Nanobody edits against the amidase AmpD

The target is 1,6-anhydro-N-acetylmuramyl-L-alanine amidase AmpD from Gammaproteobacteria: MHTDQHWLSEASQVPSPNFDDRPDPDDISLLVIHCISLPPGEFGNACIDQLFCNRLNPDEHPYFKEIHQLTVSSHLVIKRSGEIVQYVPFDKRAWHAGQSNYEGRERCNDFSIGIELEGTEAVPYTEAQYLELAAVVKTLLATYPGLSGQRITGHSDIAPGRKTDPGESFDWQKFYCLLGK

The starting nanobody, numbered sequentially along its chain, is: QVQLVESGGGLVQAGGSLRLSCAASGRPISIYAVGWFRQAPGKEREFVAAIGPGGGSTYYADSVKGRFTISRDNAKNTVYLQMNSLKPEDTAVYYCAATASLRLSLGAEDYTYWGQGTQVTVSS

Here is the predicted structure of the unmutated complex.
Amino acid sequence: MHTDQHWLSEASQVPSPNFDDRPDPDDISLLVIHCISLPPGEFGNACIDQLFCNRLNPDEHPYFKEIHQLTVSSHLVIKRSGEIVQYVPFDKRAWHAGQSNYEGRERCNDFSIGIELEGTEAVPYTEAQYLELAAVVKTLLATYPGLSGQRITGHSDIAPGRKTDPGESFDWQKFYCLLGK
Amino acid sequence: QVQLVESGGGLVQAGGSLRLSCAASGRPISIYAVGWFRQAPGKEREFVAAIGPGGGSTYYADSVKGRFTISRDNAKNTVYLQMNSLKPEDTAVYYCAATASLRLSLGAEDYTYWGQGTQVTVSS
């Protein structure tokens, strides 16, 4: 696994229009872990691709009527199977963090990579997801010198008191063990 | 649009219990993150409890952990807040709120739909 012009070699590419320029394209210095499922608690469909590409059909589910107009994205989704999808090249700003702060610095989208785990805050993530997440993060740490193992957070950490993902179902100890020393 | 109506507030003695209900109409409550917030006179509105869409994850403010339980009954299109071991400092107007955010939220600013509120008064 390697990067080619800011795209992962092992990822399916589904380019999202929901990105812009980072204020400093050399400042890629935070990893943010999220979770996502569409509809809530449902996995293994194309709905996340559709949302991030502004193609979510509001008539297919009552939840979609509420969210189909959101203009949001993350760099990667790791599905339950471990399949990796990339929507935004890593040197571009994806729109995943919202109002956020990391170590006193606001607007975490500006300097972060957003990684979604298909899942919920309550359901355990799969072994395949942990293995692929660790492999992806190793690759990103080797590629972007601003990243480090000490600069990996949950959305909950950069939006404290506001956001909860990836939730208690994400085993940080297991993840760091797999990341290796 | 979803409409939310709270009920179950009232006067109760310290140590007592109340169950608040948040009845939804117009759309299924199951698609929303639902939160309870409260506002005492002269104070800012504060987070109490939240439950994720689909009824998975629950979260509580530290001041109510172990005493309050949030739950949902999607068949009745209703979210509940069971409040046990009530204290005078729990006195407030309690608001039910809902949002269809991609993730569970604990911040009031992330909630789109709000009920009218129900008064809870805990006498010492």

All structures and binding changes here come from a computational model of the interface, not from measurement.

1. The binder's A100, in CDR3, rests against the target's Y63 and E66. Is A100V bad news for predicted binding? Yes, it suffers badly, and the starting design stays. The model cannot place this variant with confidence. Alanine probably sits too close to the target's helix to leave room for a branched side chain.

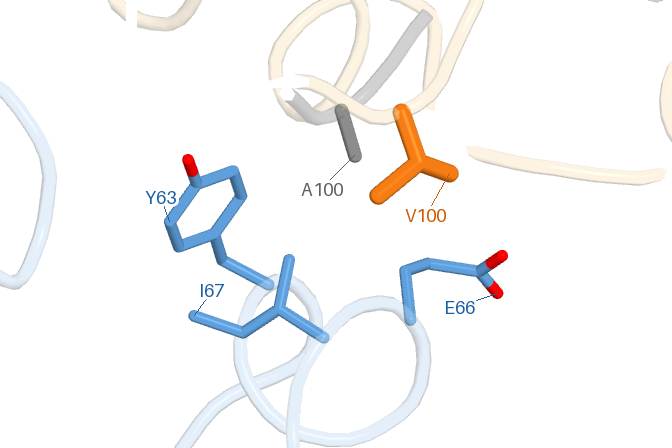
A100V beside target Y63, E66 and I67, with the old side chain gray, the new one orange and the target's residues blue. In every panel, a dashed line is a polar contact in that particular model; the discussion ignores those that don't recur across predictions.

2. L106 in CDR3 lies against the target's G161, R162 and T164 and hydrogen-bonds to R162, backbone to backbone. Could you tell me whether L106F improves predicted affinity? No, it drops sharply, and the edit is discarded. No reliable pose emerges. A rigid ring may fit this loop poorly and pull the paired backbones apart.

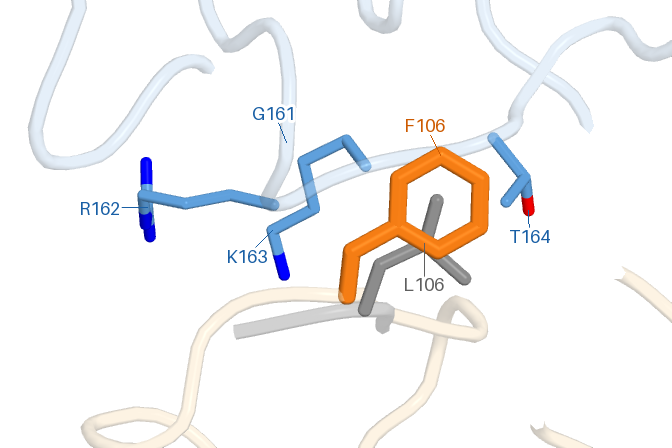
L106F with target residues G161 to T164.

3. L102 in CDR3 touches the target's L51. Would ordering L102R give me a better binder? No, a far worse one is predicted, so leucine stays. The variant has no dependable docking position. The likely trouble is a charged group placed where a hydrophobic side chain met a hydrophobic partner.

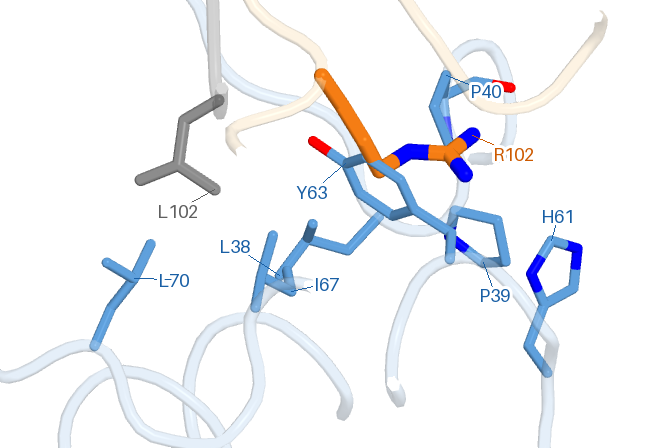
L102R, overlaid on the earlier design's pose, near target L38, P40, Y63, I67 and L70.

4. R103 in CDR3 hydrogen-bonds to the target's H34, forms salt bridges with E116 and D165, and presses against H34 and D165. Does R103Y raise, lower or preserve predicted binding? It raises it, and this variant becomes the best design so far. Y103 nestles against H34, E116, H155 and D165 and hydrogen-bonds to E116, while the binder's Y59 gains a hydrogen bond to target E121. A ring with a polar tip seems to fill this pocket well enough to outweigh the lost salt bridges.

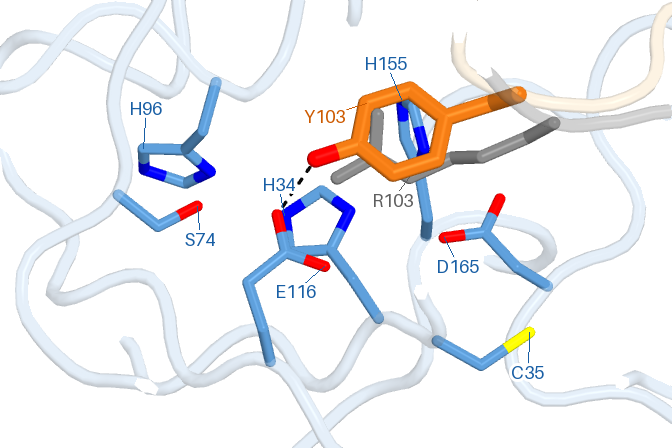
R103Y among target H34, E116, H155 and D165.

5. With Y103 in place, A100 still meets the target's Y63 and E66. Is the A100V variant expected to bind more tightly than the best design so far? No, it comes out much weaker and is set aside. Again the model finds no convincing pose. The same result on both backgrounds supports the idea that space here is tight.

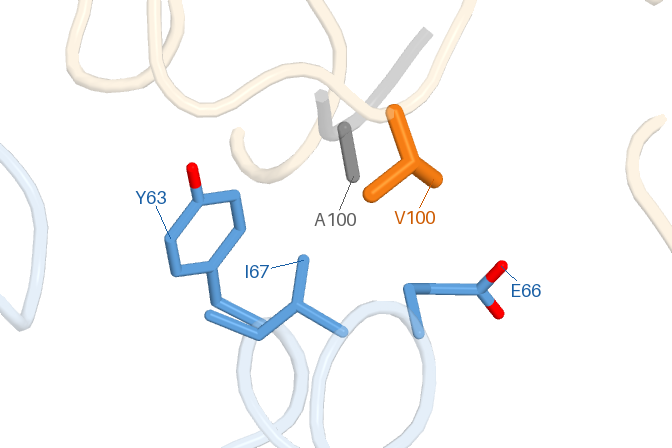
A100V next to target Y63, E66 and I67.

6. P53 in CDR2 leans on the target's P40. Is P53A bad news for binding? No, the prediction is neutral, and the design keeps its proline. A53 touches P40 too, suggesting that a small nonpolar side chain is enough and the proline ring is dispensable.

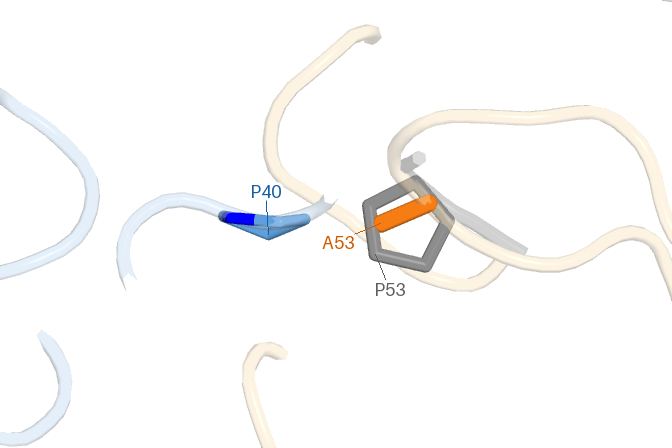
P53A beside target P40.

7. D110 in CDR3 forms salt bridges with the target's R162 and K163. Can you say whether D110E improves affinity? No, predicted affinity drops, so aspartate stays. E110 keeps both bridges and lies against R162, but contacts shift elsewhere. Binder L102 trades target I36 for L70, and L104 gains packing and a backbone hydrogen bond with T164. Y103 stops packing on E116, and Y59 loses its bond to E121. The longer acid may nudge CDR3 out of its preferred seat.

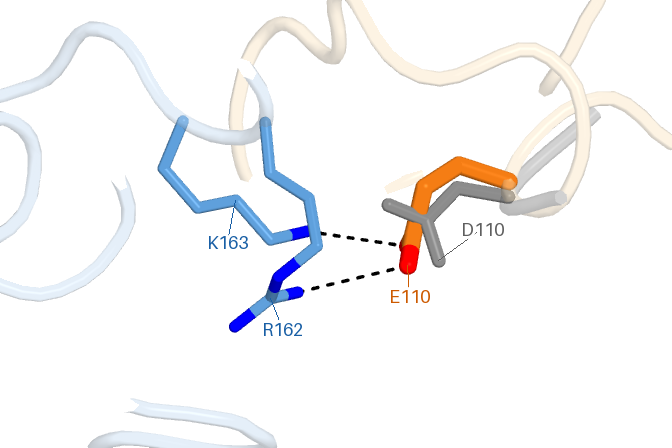
D110E with target R162 and K163.

8. I31 in CDR1 touches the target's P62 and Y63. Would I31V be a better binder to order? No, it is predicted to be far worse and is not kept. V31 still reaches Y63 but loses P62. Isoleucine's extra carbon appears to matter for covering this helix, though the visible change is small for so large a penalty.

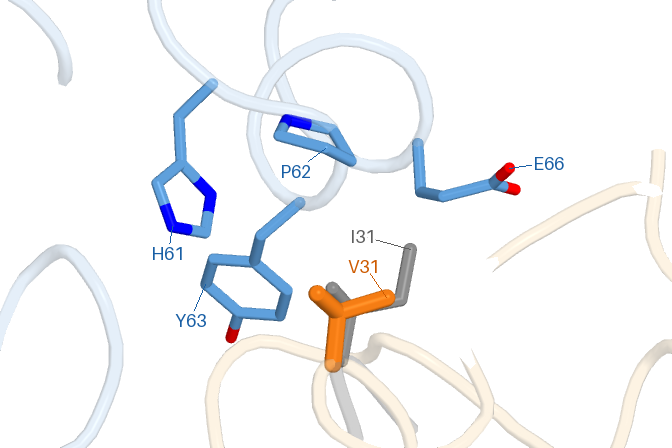
I31V near target H61, P62, Y63 and E66.

9. L104 in CDR3 only grazes the target's E121, R162, K163 and T164. Does L104Q raise, lower or preserve computed binding? It preserves it, and leucine remains for now. Q104 settles against T164 and forms a hydrogen bond between their backbones. These contacts bring no net gain, perhaps because a polar side chain gives up favorable contact with water to settle there.

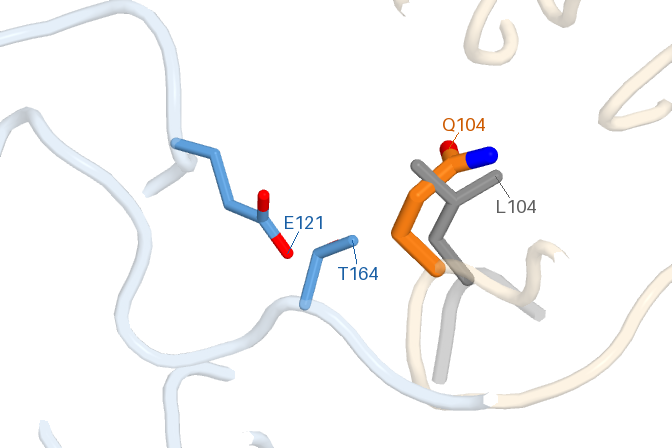
L104Q with target E121 and T164.

10. S57 in CDR2 hydrogen-bonds to the backbone of target A122, while L104 makes only glancing contacts. Does the variant with S57D and L104F bind more tightly than the best design so far? No, predicted binding is weaker, and the pair is dropped. D57 keeps the hydrogen bond and touches E121 and A122, but brings its negative charge close to that of E121. F104 rests on E121, and binder L102 gains contact with target V72. Charge repulsion is a plausible cause, although neither edit is tested alone.

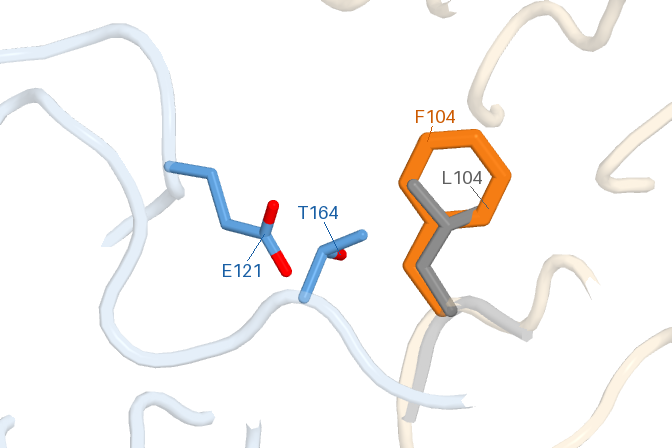
L104F with target E121 and T164.

11. I31 covers the target's P62 and Y63, and Y113 in CDR3 both touches and hydrogen-bonds to E66. Are I31Y and Y113A together bad news for binding? Yes, predicted binding suffers heavily, and neither is adopted. The model gives no trustworthy pose. Tyrosine might crowd the helix at P62, and alanine cannot supply the bond to E66, but the blame cannot be divided between them.

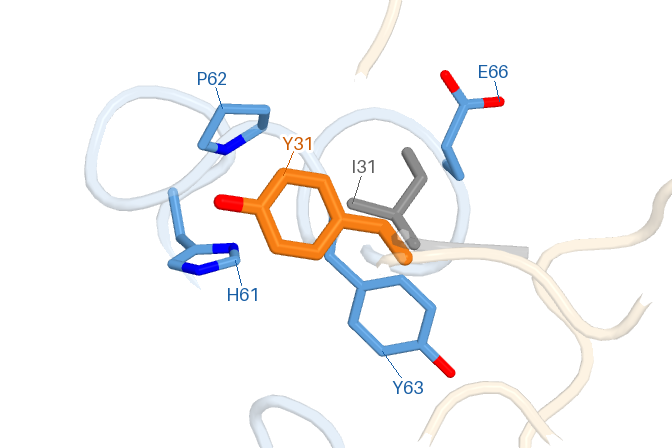
I31Y near target H61, P62, Y63 and E66.

12. S57 has its hydrogen bond to the backbone of target A122. Could you tell me whether S57H improves affinity? No, computed affinity falls, and serine stays. H57 lies against E121 and A122 and hydrogen-bonds to both backbones. The contacts look richer, so they do not explain the loss.

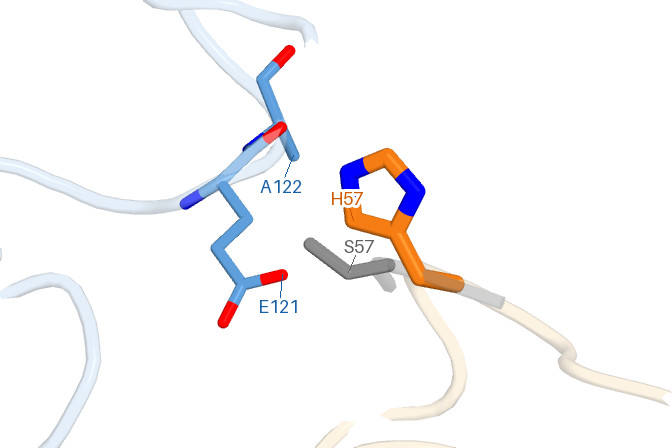
S57H beside target E121 and A122.

13. R27 in CDR1 forms a salt bridge with the target's E66, the same residue that Y113 touches and hydrogen-bonds to. Would ordering R27L with Y113E give me a better binder? No, the prediction is far worse, and both edits are discarded. The variant cannot be docked with confidence. Together the edits remove a positive partner of E66 and put an acid near it, which probably makes this patch repulsive. Their separate effects are unknown.

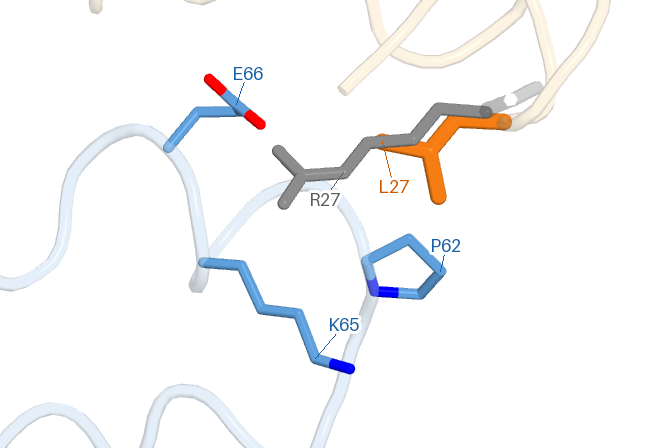
R27L near target P62, K65 and E66.

14. Y103 sits against the target's H34, E116, H155 and D165 and hydrogen-bonds to E116. Does Y103L raise, lower or preserve predicted binding? It lowers it greatly, so tyrosine stays. No credible pose is found. Leucine is shorter than either tyrosine or arginine and lacks a polar tip, so it presumably leaves the pocket's polar groups without a partner.

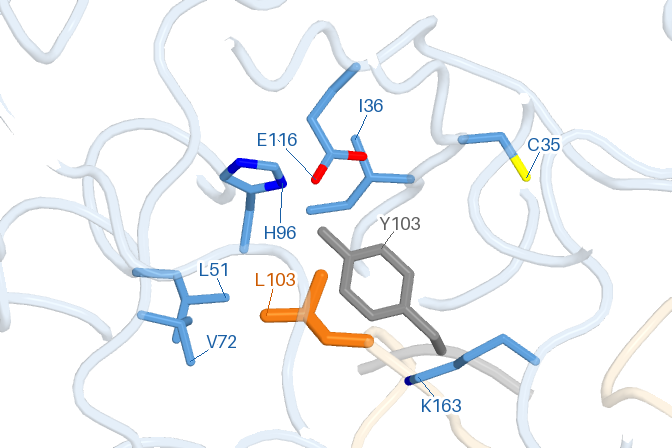
Y103L with target C35, I36, H96, E116 and K163.

15. L104 brushes the target lightly, and its neighbor S105 touches target K163 and hydrogen-bonds to the backbone of R162. Does the variant with L104F and S105T bind more tightly than the best design so far? Yes, it is predicted to, and both edits are carried forward. F104 lies against E121, T105 keeps serine's contacts, and binder L102 gains target V72. The ring may add useful surface while threonine steadies the loop. Neither edit can take the credit alone, especially as L104F also appears in the weaker variant 10.

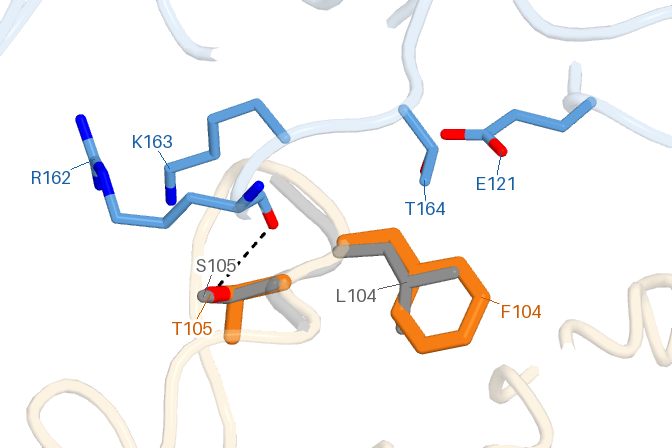
L104F and S105T with target E121, R162, K163 and T164.

16. S57 now only skims the target's E121 and A122, while Y103 occupies the pocket by H34 and E116. Is combining S57D and Y103R bad news for binding? Yes, predicted binding suffers, and the pair is left behind. D57 touches A122 and again puts like charge near E121. R103 forms a salt bridge with E116 and hydrogen-bonds to H34 and the backbone of C35, but lacks tyrosine's packing on H155 and D165. Binder F104 gains target T164, and Y59 loses its bond to E121. Both repulsion and the lost ring could contribute, consistent with variants 10 and 4.

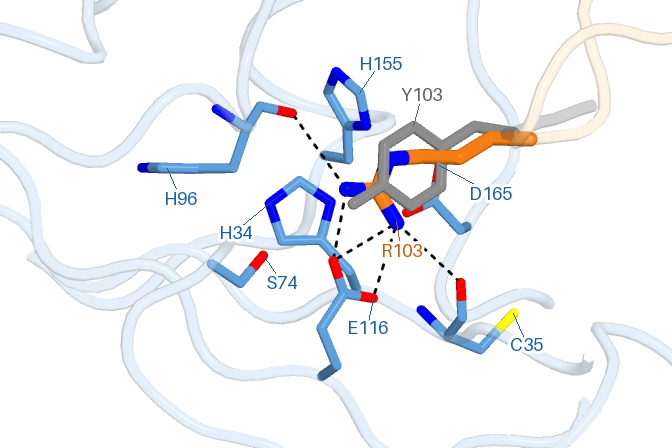
Y103R among target H34, C35, E116, H155 and D165.

17. S101 in CDR3 hydrogen-bonds through its backbone to the target's Y63. Can you say whether S101V improves affinity? Yes, predicted affinity improves, and this variant becomes the best design so far. V101 keeps the bond, which needs no serine hydroxyl, and binder Y103 gains packing and a backbone hydrogen bond with target K163. Valine's branching may hold CDR3 in a shape that seats Y103 better.

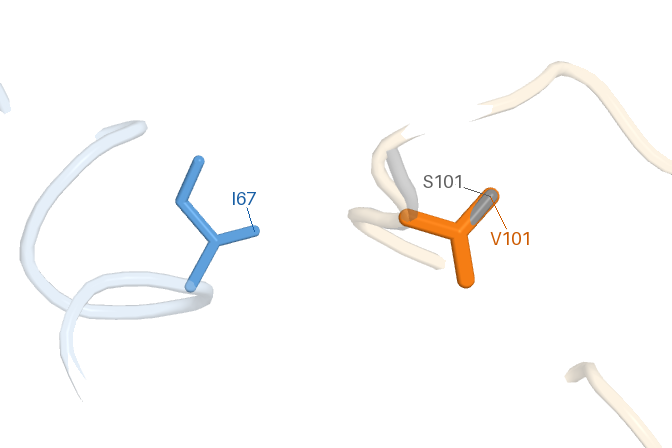
S101V near target I67.

18. F104 rests on the target's E121. Would ordering F104K give me a better binder? No, a far worse one is expected, and phenylalanine stays. The model cannot settle on a pose. Lysine might seem a natural partner for E121, but the target's R162 and K163 are also near this position and may repel it.

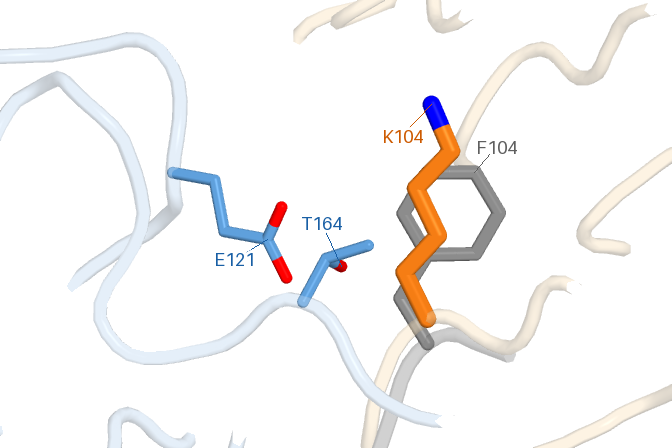
F104K with target E121 and T164.

The best design overall is variant 17, which carries S101V, R103Y, L104F and S105T and is predicted to bind far better than the start, with a confidently modelled interface: QVQLVESGGGLVQAGGSLRLSCAASGRPISIYAVGWFRQAPGKEREFVAAIGPGGGSTYYADSVKGRFTISRDNAKNTVYLQMNSLKPEDTAVYYCAATAVLYFTLGAEDYTYWGQGTQVTVSS

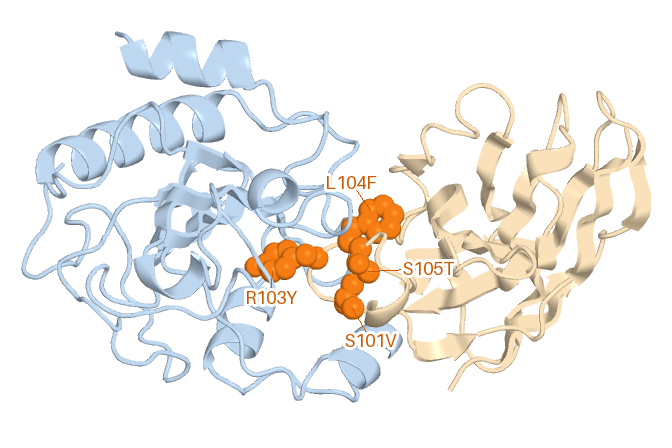
The whole final complex, with the target pale blue, the binder pale orange and the side chains that differ from the start as orange spheres.

What does this target want from a binder? The predictions favor an interface carried mainly by CDR3. At binder position 103, tyrosine suits the pocket lined by target H34, E116, H155 and D165 better than arginine and far better than leucine. Around it they favor valine at 101, hydrophobic leucine at 102 against target I36, L51 and V72, and phenylalanine at 104 paired with threonine at 105. Along the target's loop from G161 to T164, they favor leucine at 106 and the shorter acid, aspartate, at 110.

On the target's helix at P62, Y63 and E66, the predictions favor a small alanine at binder position 100 and isoleucine at 31. Binder R27, Y32 and Y113 supply polar partners for E66, though none is edited alone. In CDR2, position 53 accepts proline or alanine, serine fares best of the residues tried at 57, and Y59 hydrogen-bonds to target E121.

The changes to avoid are extra bulk at 100 or 106, a shorter side chain at 31, positive charge at 102 or 104, histidine at 57, and probably acids facing the target's E66 or E121. Added contacts alone do not ensure better predicted binding.